User: What surface does this minibinder cover on its target, a DUF3052 family protein from Arcanobacterium?

Target sequence: MSGESTGIKAEFKQGYIVQEFGYDDDIDFQFRDSIQEITGENLEDEDYRGIADVVLAWWRSDDGDVEDLADYLMDGAASLESGSGSIFLVVPDRESPYQVAAADIDEAAKLAGQSVTTTFSLHSGWTAFHITARGF

Starting binder: SKEIIEDDFTLLIDGKHTLTVNYRIEKEGDKVTVTADMIVDTPEEELTEEERKELEEKIEEGKNEMEKLAEAFFPGLPIEAIINEVRFQ

In silico complex, binder last:
């Protein structure tokens, strides 16, 4: 448990249902596997239509513009209970040619009626943005 | 035995500036201490008055978050949270 943990893993608990968006061969598989170990559940894919506790969404700058990202965040929130769920939007770090600017993520979240709270480096070339429903 | 977790997280200030919280959680026996150095990504004089007020709020939010992380890693133990320093770059 100690030494290799990142702070973001503290946001996941045993029994959580996590819906995943944007899975591809470039993602941080070690992080993904560790989430499944913590929850004891496989991640749900984009076709899941039940209630999720958390959404894990991978996004790159070539996946769309700010308006596309806002739509993506609204789609991600569809499985979350009103006012209580979290989205972890995971994007390539600043050094990547596919990096996504924090200001653009903040703007997209505002357009989606959501709020960025904290960010966490995965120490793998990816950064996770913790996004929640605004003020609700 | 002593258990140590070191990591960081970042809070946004008006979508433009960042407050990075570099924290260290130490469990020694039945006590948990979380300490942090916080770094603002710009010189203090370059922040507007509104951004400085938001910074004060974010510092408190950062302290609350590092306490939450310490509790999550070591549930049910008394936690002392200490901000060592806030620096400006």
């Amino acid at each position: 448990m100690s030494g290799e943990s990142t702070g973001i893993k503290a946001e996941f608990k045993q029994g959580y249902i996590v819906q995943e968006f944007g899975y591809d061969d470039d993602i941080d598989f070690q992080f993904r596997d560790s989430i499944q170990e913590i929850t004891g559940e496989n991640l749900e894919d984009e076709d899941y239509r039940g209630i999720a506790d958390v959404v894990l969404a991978w996004w790159r700058s070539d996946d769309g513009d700010v308006e596309d990202l806002a739509d993506y965040l609204m789609d991600g929130a569809a499985s979350l209970e009103s006012g209580s769920g979290s989205i972890f939007l995971v994007v390539p770090d600043r050094e990547s040619p596919y990096q996504v600017a924090a200001a653009d993520i903040d703007e997209a979240a505002k357009l989606a009626g959501q709020s960025v709270t904290t960010t966490f480096s995965l120490h793998s070339g990816w950064t996770a943005f913790h996004i929640t429903a605004r003020g609700f | 035995s002593k258990e140590i977790i070191e990591d960081d997280f970042t809070l946004l200030i008006d979508g433009k500036h960042t407050l990075t919280v570099n924290y260290r959680i130490e469990k020694e026996g039945d006590k948990v201490t979380v300490t942090a150095d916080m770094i603002v990504d710009t010189p203090e004089e370059e922040l507007t008055e509104e951004e400085r007020k938001e910074l004060e709020e974010k510092i408190e939010e950062g302290k609350n978050e590092m306490e939450k992380l310490a509790e999550a890693f070591f549930p049910g133990l008394p936690i002392e949270a200490i901000i060592n320093e806030v620096r400006f770059q």

Advisor: It lies along the target strand running from V116 to S121, reaching a helix at D106 and loops at S5, G7 and H123. The binder's first strand pairs with target T119 through the backbone, and its first helix supplies further contacts. Nothing here has been made or measured, so all structures and binding effects are predictions.

User: What does E to D at position 65, in the binder's helix, do?

Advisor: Computed binding goes down. Binder E65 rests against target T118, close to the like charge of target E11. Aspartate keeps that charge with less reach, which may cost the T118 contact, but the variant has no reliable pose to confirm it. The starting design remains the current lead.

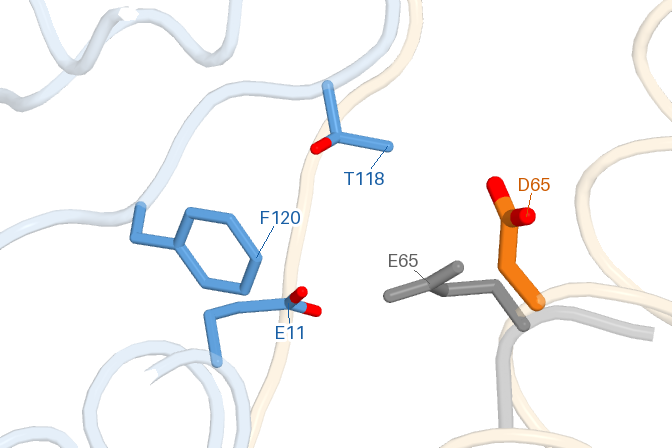
E to D at position 65 near target E11, T118 and F120, with the old side chain gray, the new one orange and target residues blue. These views use one predicted model apiece and draw its polar contacts as dashes; a bond that most other predictions lack is treated as absent in the text.

User: How about F to T at position 9 with L to Q at position 11?

Advisor: Computed binding goes down sharply. Both sit on the binder's first strand, where F9 covers target T118 and F120, and L11 also meets T118. The variant cannot be placed with confidence. Polar replacements probably cover this patch poorly, though their separate effects are unknown.

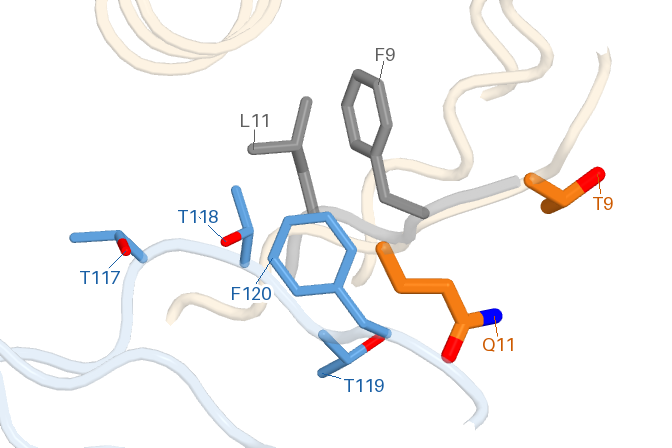
F to T at position 9 and L to Q at position 11, beside target T117, T118, T119 and F120.

User: And F to L at position 9 with L to V at position 11?

Advisor: This pair sends computed binding down. Binder L9 keeps target F120 but loses T118, while V11 only grazes target T117 and T118. Binder L12 also leaves target D106. Both replacements are hydrophobic but smaller, suggesting that reach matters here.

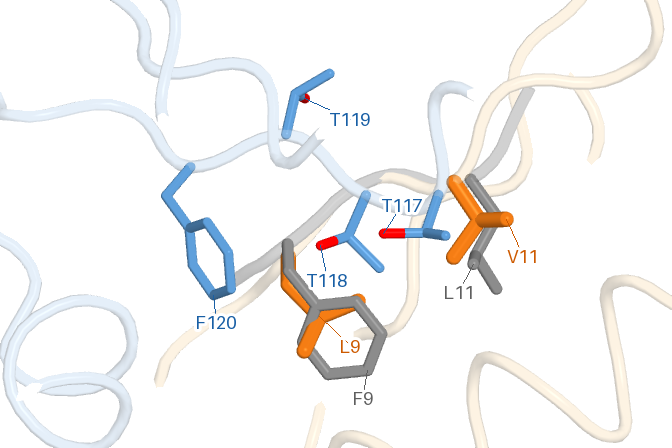
F to L at position 9 and L to V at position 11, beside target T117, T118, T119 and F120.

User: What follows from I to M at position 4 and L to F at position 11?

Advisor: Computed binding goes down. Binder I4 brushes target S2 and G3, whereas M4 finds no lasting contact. Binder F11 meets target T118 as leucine does, but binder E65 loses it. The ring may crowd that neighbor, although either mutation could be responsible.

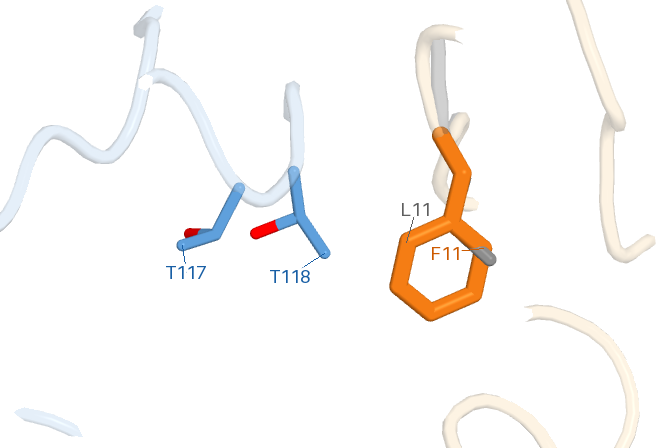
L to F at position 11, next to target T117 and T118.

User: What about G to N at position 15, in a binder loop?

Advisor: It takes computed binding a long way down. Binder G15 lightly touches target A103 and D106, and the variant has no dependable pose. Glycine may allow a turn, or a close approach to the target helix, that a side chain hinders.

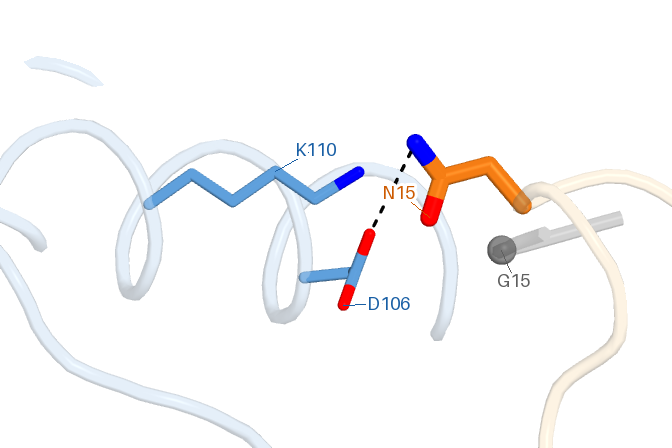
G to N at position 15, near target D106 and K110.

User: How do I to W at position 5 and L to R at position 12 fare?

Advisor: Down goes computed binding. Binder W5 loses the faint contact of I5 with target G3. Binder L12 lies against target D106 and V116, and R12 keeps V116 while forming a salt bridge with D106. In the binder's helix, A72 gains target A10, but E65 loses target T118 and F73 loses target G7. The salt bridge apparently cannot offset the combined cost.

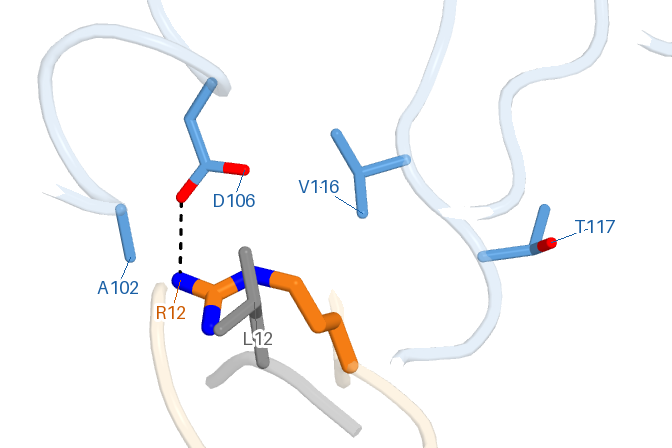
L to R at position 12, among target A102, D106, V116 and T117.

User: And L to F at position 12 alone?

Advisor: Computed binding goes down. The ring gives up target D106, keeps V116 and reaches A102, T119 and F129, while binder F73 gains target T6. The contacts do not explain the drop, which shows that touching more of the target need not help.

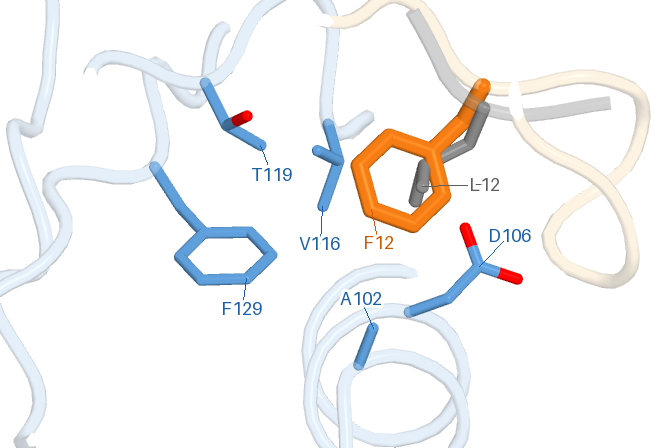
L to F at position 12, among target A102, D106, V116, T119 and F129.

User: What does L to I at position 12 give?

Advisor: With isoleucine, computed binding goes down. It loses leucine's contacts with target D106 and V116 and merely skims A102 and F129. The two side chains are the same size, so branching nearer the backbone probably gives a poorer fit.

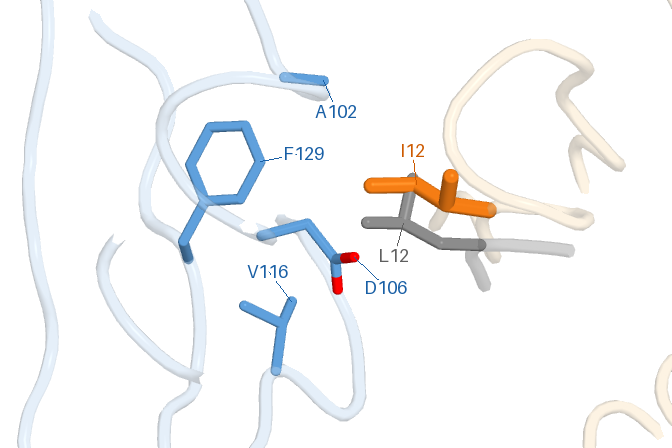
L to I at position 12, among target A102, D106, V116 and F129.

User: What happens with D to Y at position 7 and F to I at position 9?

Advisor: Computed binding goes down steeply. Binder D7 hydrogen-bonds to target H123 and the G7 backbone, while binder F9 covers target T118 and F120. The variant's placement is uncertain. A bulky ring at the polar site, a smaller side chain at the hydrophobic one, or both could be the cause.

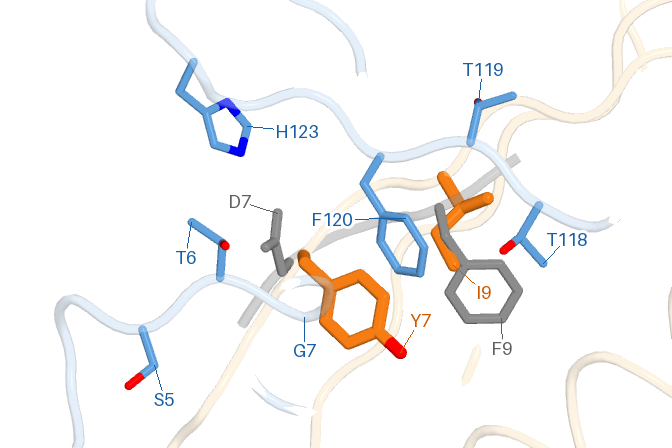
D to Y at position 7 and F to I at position 9, laid onto the earlier pose near target S5, T6, G7, T118, T119, F120 and H123.

User: How about F to N at position 73, in the binder's helix?

Advisor: Computed binding goes up, and this variant becomes the current lead. Binder F73 presses against target S5 and G7, whereas N73 only brushes T6 and K9. The pose shifts, with binder A72 gaining target A10 and binder F9 losing target F120. A smaller polar side chain may let the binder settle better against this flexible-looking, polar loop.

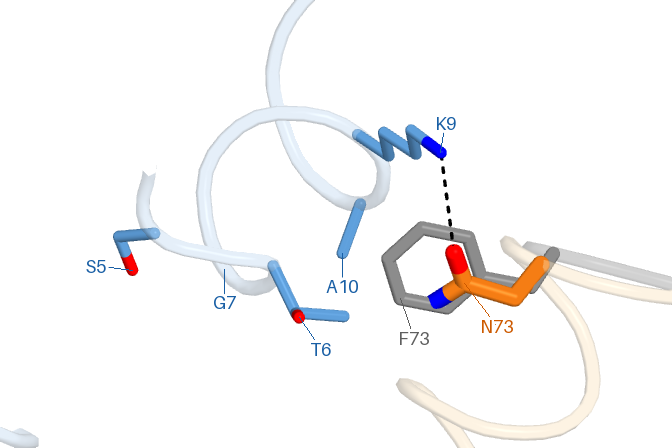
F to N at position 73, beside target S5, T6, G7, K9 and A10.

User: What do D to N at position 7 and L to I at position 69 do?

Advisor: Together they move computed binding up, and both carry forward into the current lead. Binder position 7 trades its hydrogen bond with target H123 for one to the target G3 backbone, also resting against G3. Binder I69 keeps leucine's contact with target T6 and adds G7, and binder N73 now hydrogen-bonds to the T6 backbone. A better hold on this loop is a plausible reason, but neither mutation can take the credit alone.

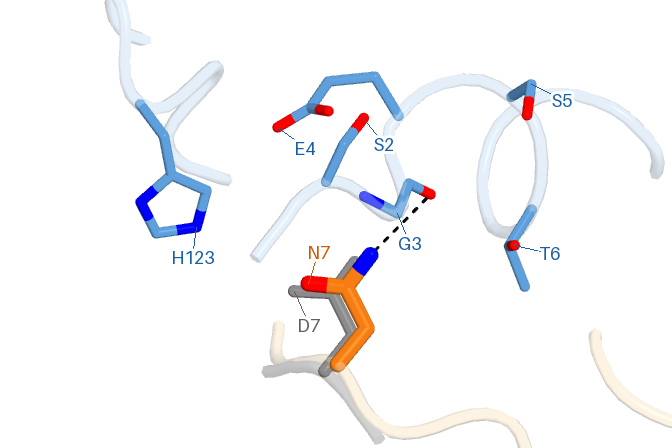
D to N at position 7, near target S2, G3, E4, S5, T6 and H123.

User: And L to T at position 11 with A to W at position 72?

Advisor: Computed binding goes far down. In the current lead, binder L11 grazes target T117 and T118, and binder A72 sits against target K9 and A10. No trustworthy pose emerges for the variant. Tryptophan may be too large for alanine's space, though threonine could contribute too.

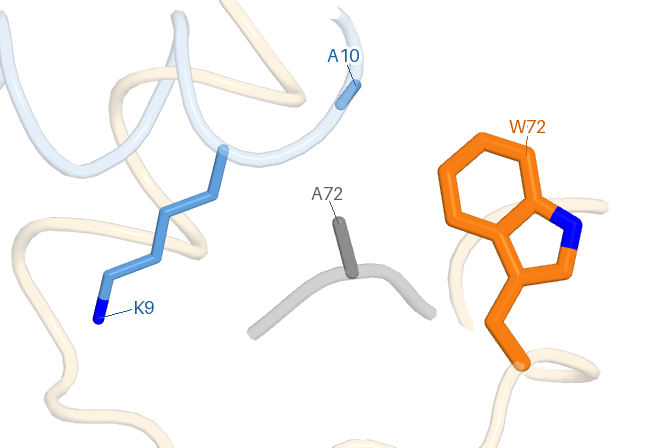
A to W at position 72, laid onto the earlier pose beside target K9 and A10.

User: What about N to Y at position 73?

Advisor: The result is a large step down in computed binding. Binder N73 touches target T6 and hydrogen-bonds to its backbone. Tyrosine bonds to the target E4 backbone instead and leans on E4 and K9, while binder I5 loses target T6. Since asparagine also outperforms phenylalanine, this site seems to prefer a compact polar side chain to a ring.

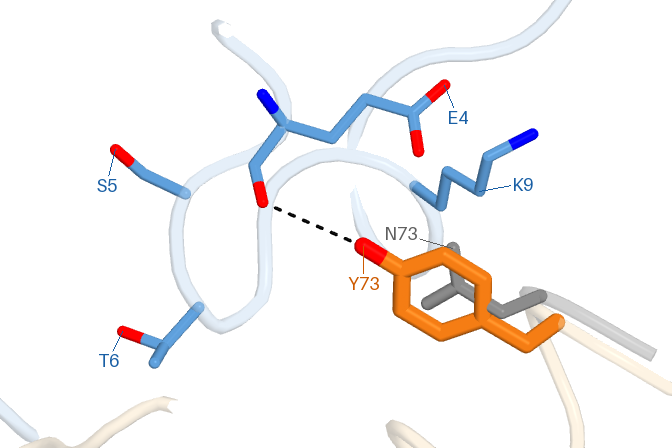
N to Y at position 73, beside target E4, S5, T6 and K9.

User: How does L to R at position 12 do with E to H at position 65?

Advisor: Computed binding goes down. Binder R12 makes a salt bridge with target D106 but loses V116. Binder H65 removes the like-charge pairing with target E11, yet only skims E11 and T118. Target T118 also gains binder L11 and loses binder F9. The charges look better matched, so weaker packing may outweigh them.

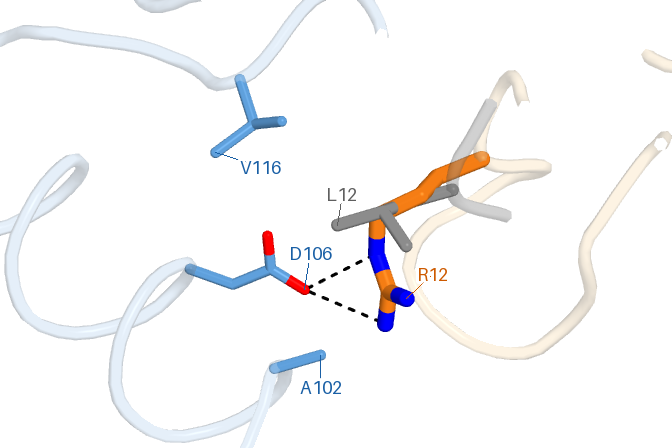
L to R at position 12, near target A102, D106 and V116.

User: And L to H at position 12?

Advisor: Histidine drives computed binding down heavily. It leaves target D106, keeps V116, touches T118, and hydrogen-bonds to T119 and, backbone to backbone, to T117. Binder N7, F9 and L11 gain target H123, F120 and T118 respectively. However, binder I5 and I69 lose target T6, and binder E65 loses target T118. The gains along the strand may come at the expense of the hold on the loop.

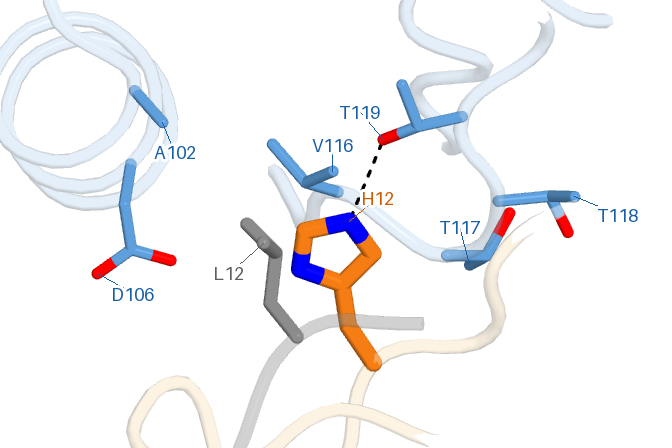
L to H at position 12, among target A102, D106, V116, T117, T118 and T119.

User: What comes of T to G at position 10 and D to G at position 14?

Advisor: Computed binding goes up, making this variant the current lead. Binder G10 keeps threonine's backbone hydrogen bond with target T119, which needs no side chain. In the binder loop, G14 loses a faint contact with target K110. Binder N7 gains a hydrogen bond to target T6, and binder D8 gains one to target H123. Binder F9 moves from target T118 to F120, binder L12 leaves target D106, and binder E65 is no longer close to target E11. Added flexibility may permit this reseating, though the roles of the glycines cannot be separated.

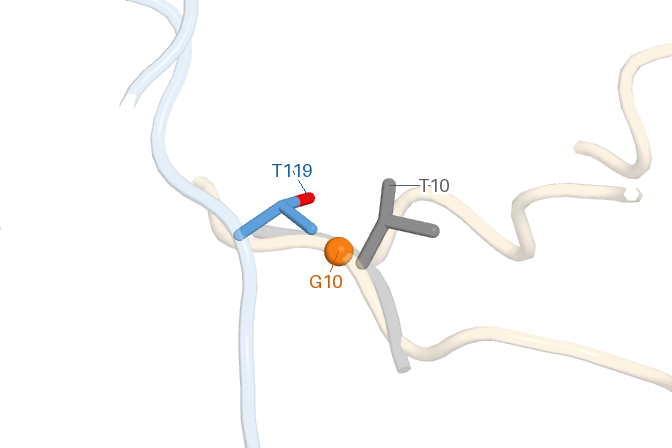
T to G at position 10, opposite target T119.

User: What about G to P at position 15 with K to L at position 16?

Advisor: Computed binding goes down by a wide margin. Binder G15 has a backbone hydrogen bond with target A103. Proline, which lacks a backbone NH, loses that bond and rests against A103 and D106. Binder K16, on the second strand, touches target A103, but L16 makes no stable contact. Binder I5 and N7 also lose their links to target T6, as does binder D8 to target H123. A distorted turn could explain this, though either mutation may contribute.

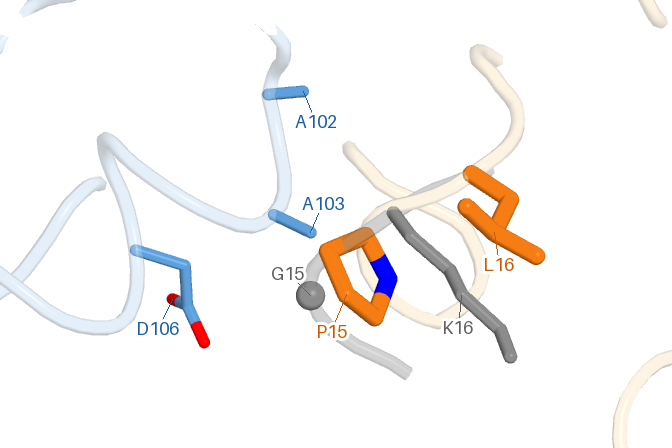
G to P at position 15 and K to L at position 16, near target A102, A103 and D106.

User: And D to E at position 8 with L to F at position 12?

Advisor: This combination brings computed binding down severely. Binder D8 hydrogen-bonds to target H123, and binder L12 nestles against target V116 and F129. The variant has no convincing pose. Phenylalanine is unfavorable alone in the starting design, and the longer glutamate may also misplace the hydrogen bond.

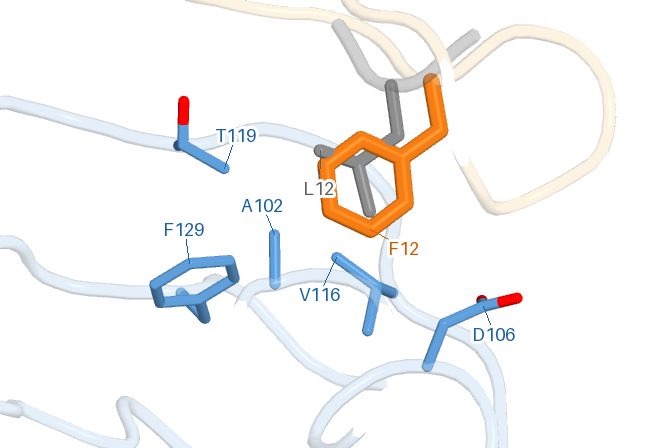
L to F at position 12, among target A102, D106, V116, T119 and F129.

User: Which design is best overall?

Advisor: It combines D to N at position 7, T to G at position 10, D to G at position 14, L to I at position 69 and F to N at position 73. Its computed binding is far above that of the start, and its interface is confidently predicted.

Final binder: SKEIIENDFGLLIGGKHTLTVNYRIEKEGDKVTVTADMIVDTPEEELTEEERKELEEKIEEGKNEMEKIAEANFPGLPIEAIINEVRFQ

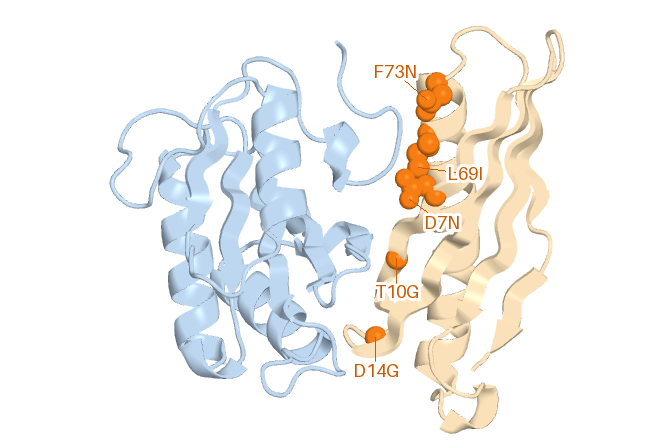
The whole final complex, with the target pale blue, the binder pale orange and side chains that differ from the start as orange spheres.

User: What does this target want from a binder?

Advisor: The predictions favor a strand paired with target T119 through the backbone of binder G10, flanked by hydrophobic side chains. Binder F9 covers target F120, L11 meets target T118, and L12 fits target V116 and F129. Leucine outperforms every replacement tried at position 12. At the target helix, they favor binder G15 bonded through its backbone to target A103, with binder K16 alongside.

At the target's loops, the predictions favor compact polar side chains: binder N7 bonded to target T6, D8 to target H123 and N73 to target S5. Binder I5 and I69 add hydrophobic contact with target T6.

They argue against rings at binder positions 12 and 73, replacing G15, and shortening E65 to aspartate. Smaller or polar residues at positions 9 and 11 and tryptophan at 72 also look unfavorable, though that evidence comes only from paired mutations. A salt bridge to target D106 rescues neither variant that forms it.